# Nanobody variants against the CBM20 domain of a GPCPD1 homolog

The surface covered by this nanobody combines largely hydrophobic strands with loops bearing a tryptophan and several charged side chains, plus a glutamate on a helix. It belongs to the CBM20 domain of putative glycerophosphocholine phosphodiesterase GPCPD1 homolog 1 from Caenorhabditis elegans.

Target sequence: MDQDYKAHFKVFCSEVREWEKIHVVGSLPVLGEWNPRKSFPLTKSTDEENTFHAIVSVPSSIKEFNFRYIRVMYLDPSENNTSEPIMVLSKWETFNNARTCLIGVESQDGVARKNITDQFGS

Starting nanobody (VHH): EVQLVESGGGVVQPGGSLRLSCAASGFTSGILVMYWYRQAAGIERELIASIRKGGPYPYVDSVKGRFTISRDNSENTMYLQMNSLRAEDTGLYYCTASLLLRRGLLYTFEDYWGQGTLVTVSS

Predicted structure:
Amino acid sequence: MDQDYKAHFKVFCSEVREWEKIHVVGSLPVLGEWNPRKSFPLTKSTDEENTFHAIVSVPSSIKEFNFRYIRVMYLDPSENNTSEPIMVLSKWETFNNARTCLIGVESQDGVARKNITDQFGS
Amino acid sequence: EVQLVESGGGVVQPGGSLRLSCAASGFTSGILVMYWYRQAAGIERELIASIRKGGPYPYVDSVKGRFTISRDNSENTMYLQMNSLRAEDTGLYYCTASLLLRRGLLYTFEDYWGQGTLVTVSS
Repeated sequence: MDQDYKAHFKVFCSEVREWEKIHVVGSLPVLGEWNPRKSFPLTKSTDEENTFHAIVSVPSSIKEFNFRYIRVMYLDPSENNTSEPIMVLSKWETFNNARTCLIGVESQDGVARKNITDQFGS
Repeated sequence: EVQLVESGGGVVQPGGSLRLSCAASGFTSGILVMYWYRQAAGIERELIASIRKGGPYPYVDSVKGRFTISRDNSENTMYLQMNSLRAEDTGLYYCTASLLLRRGLLYTFEDYWGQGTLVTVSS
């Protein structure tokens, strides 16, 4: 029973600015292994204000992973006098410990799902 | 020493105009983004406008068409032209600047704030 799980991230953030994006960064390779430049982007919800979501495939061999949400913005070369667009980290979540997702035995079929619902910074 | 100094606040009647200025000094590198925030009594600070080298970003809906942000990059000075002022525009107006910092392979901001300039709209 070595199948991927779908981690459904949903985060609320009223402080995100119009030019900012929400990403998730964490211990998994798909979450960038704590490198913000390789973080996974969230998509703004059309149905709920200030709500962002993503679906991430997690190998079933991973029993737990850690993560944080981050706010980022992108600067194009004309704004920063560089040859390429850059990602700027605007803000990490500020609490002491990273969030933990435990992927226990919740489903053993081919469509396993883990729902994660958070509020940025809390 | 890095400083942001706001000026141009004051008392004005509804429908009047004010022009706020924010002079930045002591910066060793260019300022990437400058912002205007306002804070009315009992309310959290509200971002109302910002400006980058590529021009202004969208204003908050309550000030669209009435306020205009501009920037003189040669003097690191930002302006906020406020027209058609209303009582709800009363508050403390802050200038903010963000500098781009590089820490190894990561870029981040360092933010600086002014002391604020008071705008009062009353008859």

All structures and outcomes here were computed, not measured by experiment. Numbering runs sequentially along each chain and follows no antibody scheme. Each mutant was built on, and compared with, the best variant up to that point, called the working design.

## 1. Y107M

The starting nanobody had no reliable pose, so Y107 in its CDR3 had no assignable contacts. With methionine there, predicted affinity was lower. The pose remained uncertain and offered no explanation, and the change was dropped.

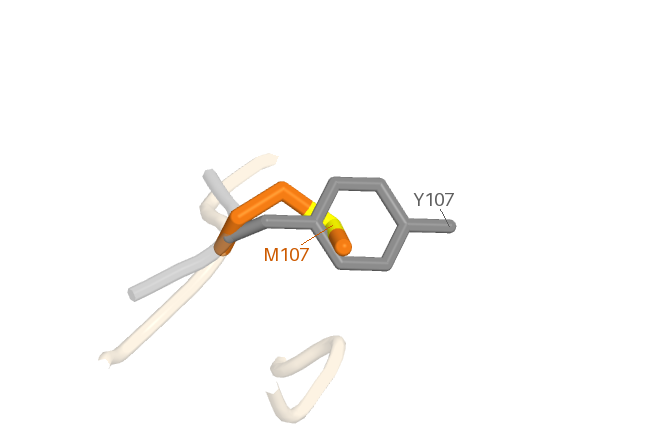
Y107M, with the old binder overlaid on the new pose, the old side chain gray and the new one orange; target residues, otherwise blue, are too distant to appear. Throughout, dashed lines are the polar contacts of just the one model drawn; the text counts only contacts that most of the models share.

## 2. Y107D

The same tyrosine, still without known partners, became aspartate. Predicted affinity fell. This mutant could not be placed reliably either, and the starting sequence remained the working design.

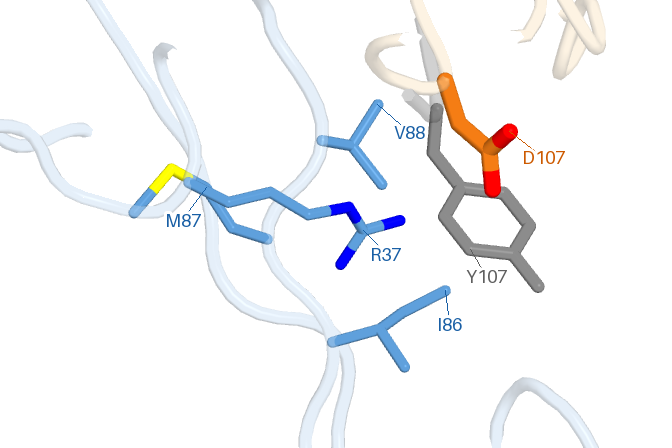
Y107D with target residues R37, I86, M87 and V88.

## 3. F109A

F109, another CDR3 aromatic whose contacts could not be assigned, was shortened to alanine. Predicted affinity rose sharply, and this became the working design.

A defined pose emerged, in which A109 formed a backbone-to-backbone hydrogen bond with L89 on a target strand. Such pairing requires the main chains to come close, so the phenyl ring had probably been in the way.

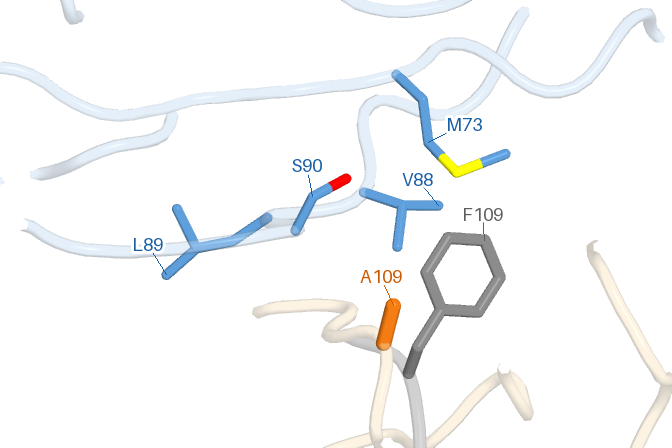
F109A with target residues M73, V88, L89 and S90.

## 4. G30R/Y57I

G30 in CDR1 had no consistent partner, while Y57 in CDR2 lay against target E18 and W19. Computed binding went up with the two replacements, and both were kept.

R30 formed a salt bridge with target E79. I57 made no lasting contact, and binder Y35 lost its contact with W19. The new charge pair may have outweighed the lost packing, but neither change was tested alone.

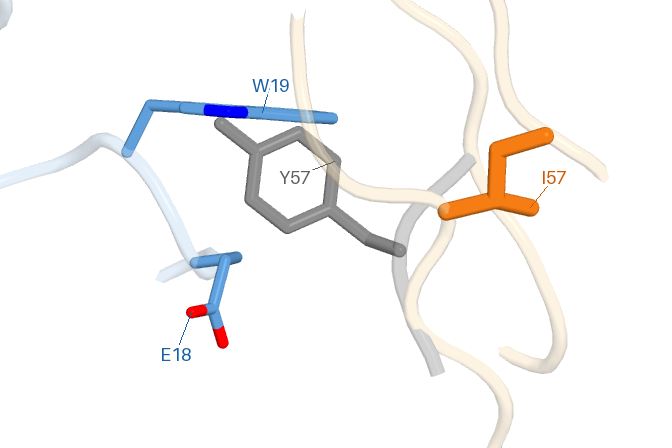
Y57I with target residues E18 and W19.

## 5. P58Y/L105D

Before these changes, P58 in CDR2 rested on target E18, and L105 in CDR3 on target R37. Predicted affinity was about the same, so the pair was not adopted.

Y58 still touched E18, while D105 kept the R37 packing and added a salt bridge and a backbone hydrogen bond to it. Binder L32 reached target L75, but R30 exchanged its E79 salt bridge for a hydrogen bond to target N80. Gains and losses may have cancelled.

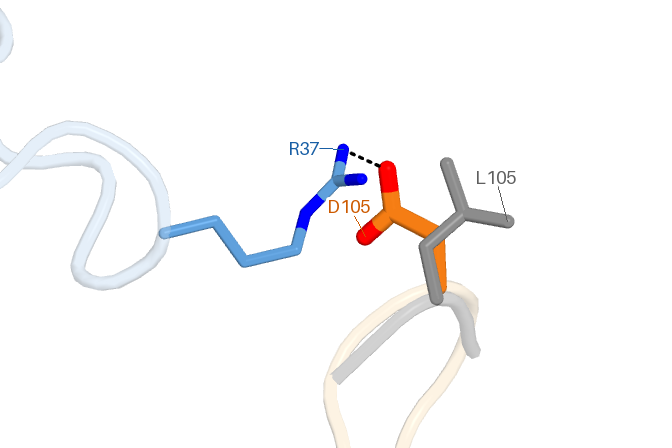
L105D, from the double mutant, with target R37.

## 6. L105D

Here the leucine lying against target R37 was replaced on its own. Computed binding held level, leaving the working design as it was.

D105 formed a salt bridge with R37, and R30 gained a hydrogen bond to target N80. However, binder V33, L47 and L100 lost their contacts with target W19, R17 and L75, respectively. Surface salt bridges often yield little, because both charges must give up some water.

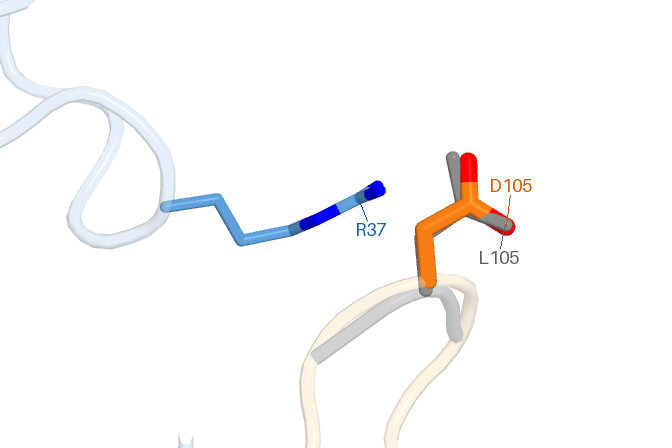
The single change L105D with target R37.

## 7. P58Y/L105D/T108V

This mutant altered P58 and L105, which touched target E18 and R37, along with CDR3 residue T108, which touched target L89. Predicted affinity increased slightly, and all three changes entered the working design.

Y58 contacted both E18 and W19, D105 made a backbone hydrogen bond to R37, and V108 stayed on L89. Binder L32 also gained target L75. Since the other two changes had been neutral together, valine may have tipped the balance by offering L89 a methyl in place of a hydroxyl.

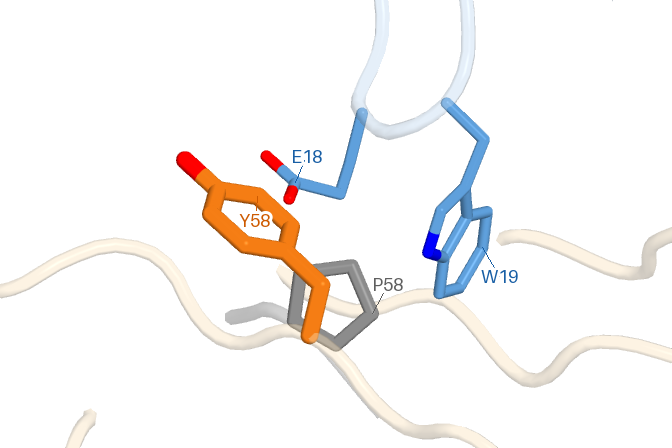
P58Y with target residues E18 and W19.

## 8. P56A/Y107V/D111Y

P56 in CDR2 sat against target W19. In CDR3, Y107 covered target I86 and V88 and paired with the L89 backbone, while D111 formed a salt bridge with target R17. Replacing all three made computed binding go down, and the mutant was set aside.

A56 only grazed W19, and V107 lost I86. Y111 lay against target R17 and S90 and hydrogen-bonded to E20 and S90, but could not supply a charge. Binder L106 also left target P36 and R37. These losses plausibly outweighed the new contacts, though no single change can be blamed.

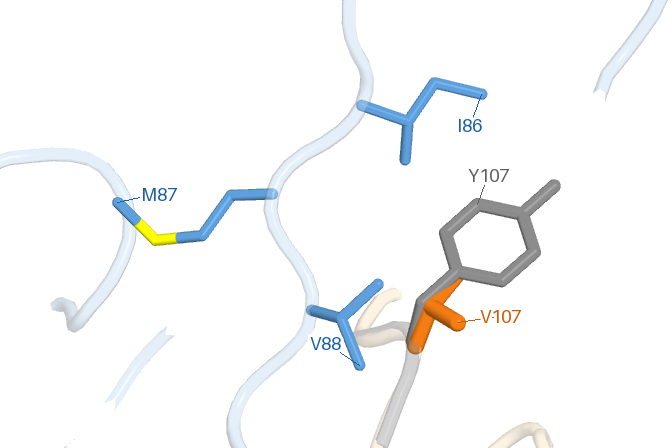
Y107V with target residues I86, M87 and V88.

## 9. P56L/Y107L

Leucine replaced both P56, on target W19, and Y107, on target I86 and V88. Predicted affinity hardly moved, and neither change was kept.

L56 maintained the W19 contact, and L107 held V88 and the backbone bond to L89, though not I86. Binder R52 gained a salt bridge with target D76, and binder S98 a hydrogen bond to R17. Both sites apparently accepted another sizeable hydrophobic residue.

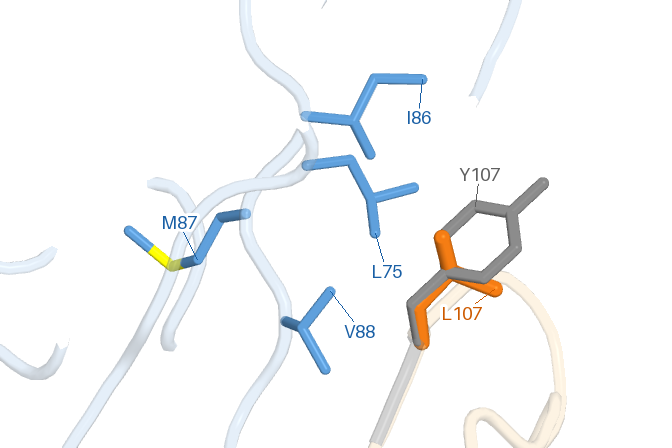
Y107L with target residues L75, I86, M87 and V88.

## 10. P56V/L106D/A109S

In the working design, P56 touched target W19, CDR3 residue L106 lay across target P36 and R37, and A109 paired with target L89. Predicted affinity was lower for the triple mutant, which was discarded.

V56 had no stable contact, and binder R52 and Y58 came off W19 as Y35 and L47 moved onto it. D106 traded packing for an R37 salt bridge, while S109 preserved the backbone bond. Lost nonpolar contact is a possible cause, but the three effects cannot be separated.

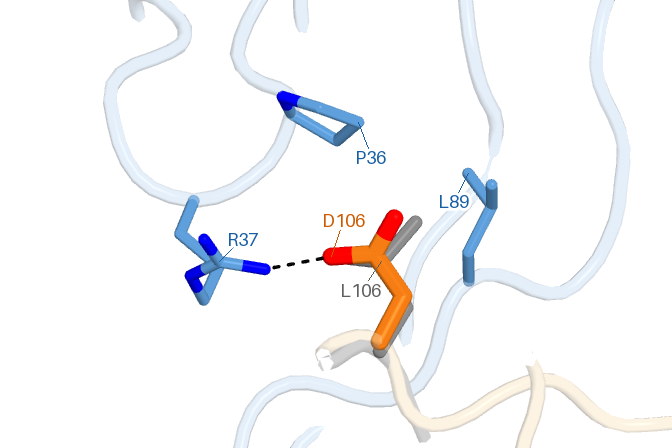
L106D with target residues P36, R37 and L89.

## 11. V33I/G55R

V33 in CDR1 contacted target W19, whereas G55 in CDR2 had no regular partner. When both were enlarged, predicted affinity decreased, so neither change stayed.

I33 reached target M73 as well as W19, and R55 formed salt bridges with target D76 and E79. Meanwhile, binder R52 and P56 lost W19, and Y58 lost target E18. The additions may have disturbed the way CDR2 sat on the target loop.

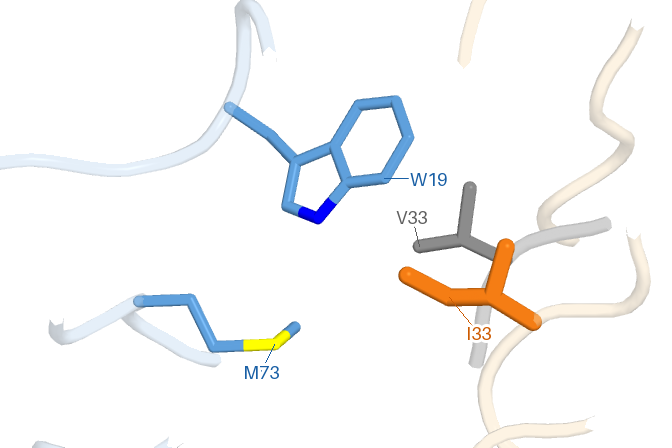
V33I with target residues W19 and M73.

## 12. P56M

The proline against target W19 became methionine. Computed binding was essentially unchanged, and proline was retained. M56 also lay on W19, with small contact shifts elsewhere, suggesting that the proline ring itself was not required.

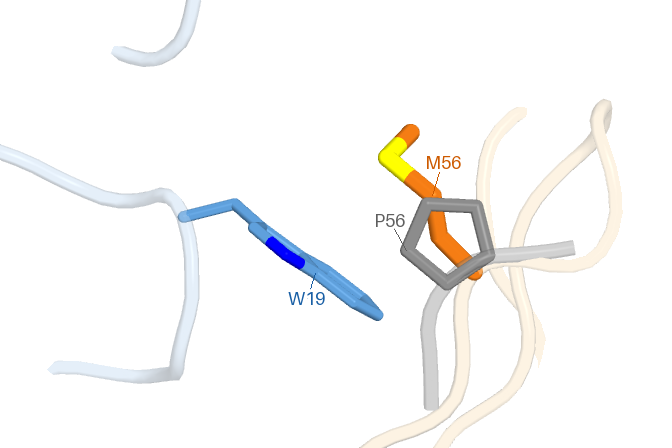
P56M with target W19.

## 13. Y107F

This change removed the hydroxyl from Y107, whose side chain covered target I86 and V88. It left predicted affinity much the same and was not carried forward.

F107 preserved both contacts and the backbone bond to L89, although binder P56 slipped off W19. The hydroxyl appeared to contribute little.

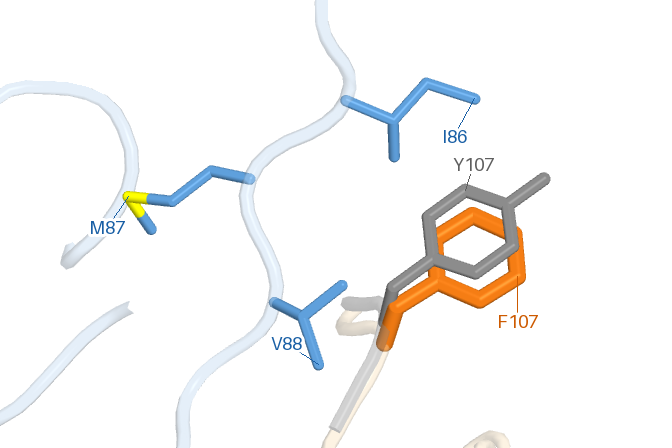
Y107F with target residues I86, M87 and V88.

## 14. L32I/K53S/L101N

L32 in CDR1 nestled against target M73 and L75, K53 in CDR2 only brushed target E79, and L101 in CDR3 had no persistent contact. Predicted affinity fell steeply, and the changes were rejected.

The mutant had no dependable pose, so contacts could not explain the loss. L32 had been the most engaged of the three, making its altered branching a suspect, but the other two might have supported the loop shapes.

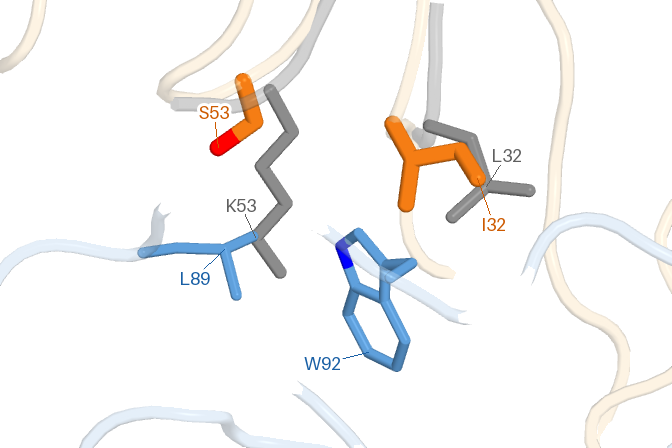
L32I and K53S, with the old binder overlaid on the new pose, and target residues L89 and W92.

## 15. Y107L/V108T

These adjacent changes affected Y107, on target I86 and V88, and V108, on target L89. No appreciable difference in computed binding followed, and the working design stood.

L107 kept V88 and the backbone bond, and T108 still touched L89. Restoring threonine at no evident cost in this pairing suggested that any preference for valine was small.

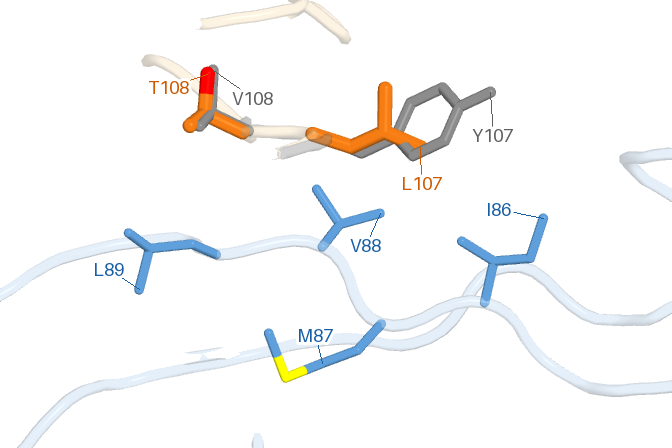
Y107L/V108T with target residues I86, M87, V88 and L89.

## 16. R52L

R52 in CDR2 lay along target W19, hydrogen-bonded to the backbone of target Y74 and formed a salt bridge with target E79. With leucine in its place, predicted affinity was far lower, so arginine stayed.

L52 still touched W19 but could make neither polar interaction. Binder L32, L47 and P56 also lost their packing, despite gains at Y35 and Y37. Arginine probably suited this site because its long stem met the tryptophan while its charged tip reached the polar groups beyond.

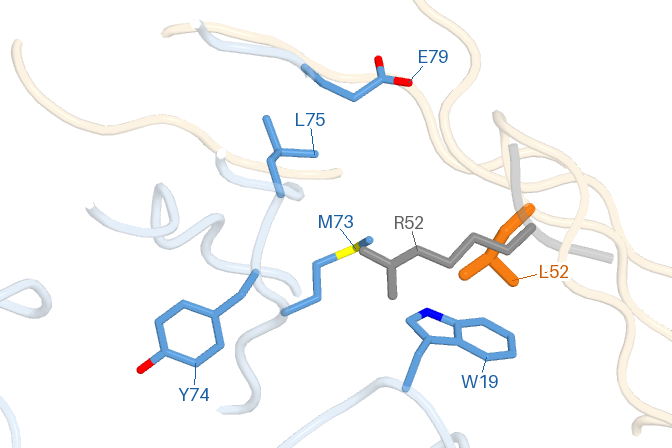
R52L with target residues W19, M73, Y74, L75 and E79.

## The final design and what the target wants

Mutant 7 ranked best overall, carrying G30R/Y57I/P58Y/L105D/T108V/F109A. It had a well-defined modelled interface and far higher predicted affinity than the start.

Final sequence: EVQLVESGGGVVQPGGSLRLSCAASGFTSRILVMYWYRQAAGIERELIASIRKGGPIYYVDSVKGRFTISRDNSENTMYLQMNSLRAEDTGLYYCTASLLLRRGDLYVAEDYWGQGTLVTVSS

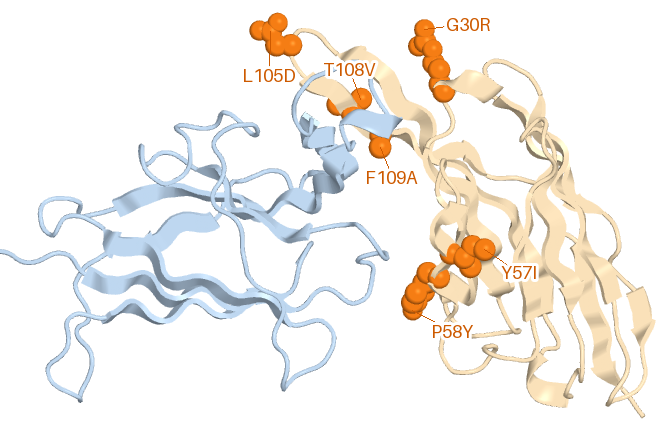
The whole final complex, with the target pale blue, the binder pale orange and side chains that differ from the start as orange spheres.

Along the target's strands, the predictions favored CDR3 backbone pairing with L89 through binder positions 107 and 109, with a small side chain at 109. Tyrosine, phenylalanine or leucine served at 107, and valine or threonine at 108. Binder leucines 32 and 100 together covered target M73, L75 and V88, while leucine 106 covered P36 and R37.

Around target W19, they favored arginine at binder position 52, which also engaged Y74 and E79. Binder V33, S50 and Y58 surrounded the tryptophan, along with proline, leucine or methionine at 56. Target R17 was met by binder Y35, L47 and the acidic D111, though their individual contributions were not isolated.

The predictions argued most clearly against phenylalanine at 109, the loss of arginine at 52 and the combination L32I/K53S/L101N. Extra salt bridges were no dependable gain when existing packing was lost along the way.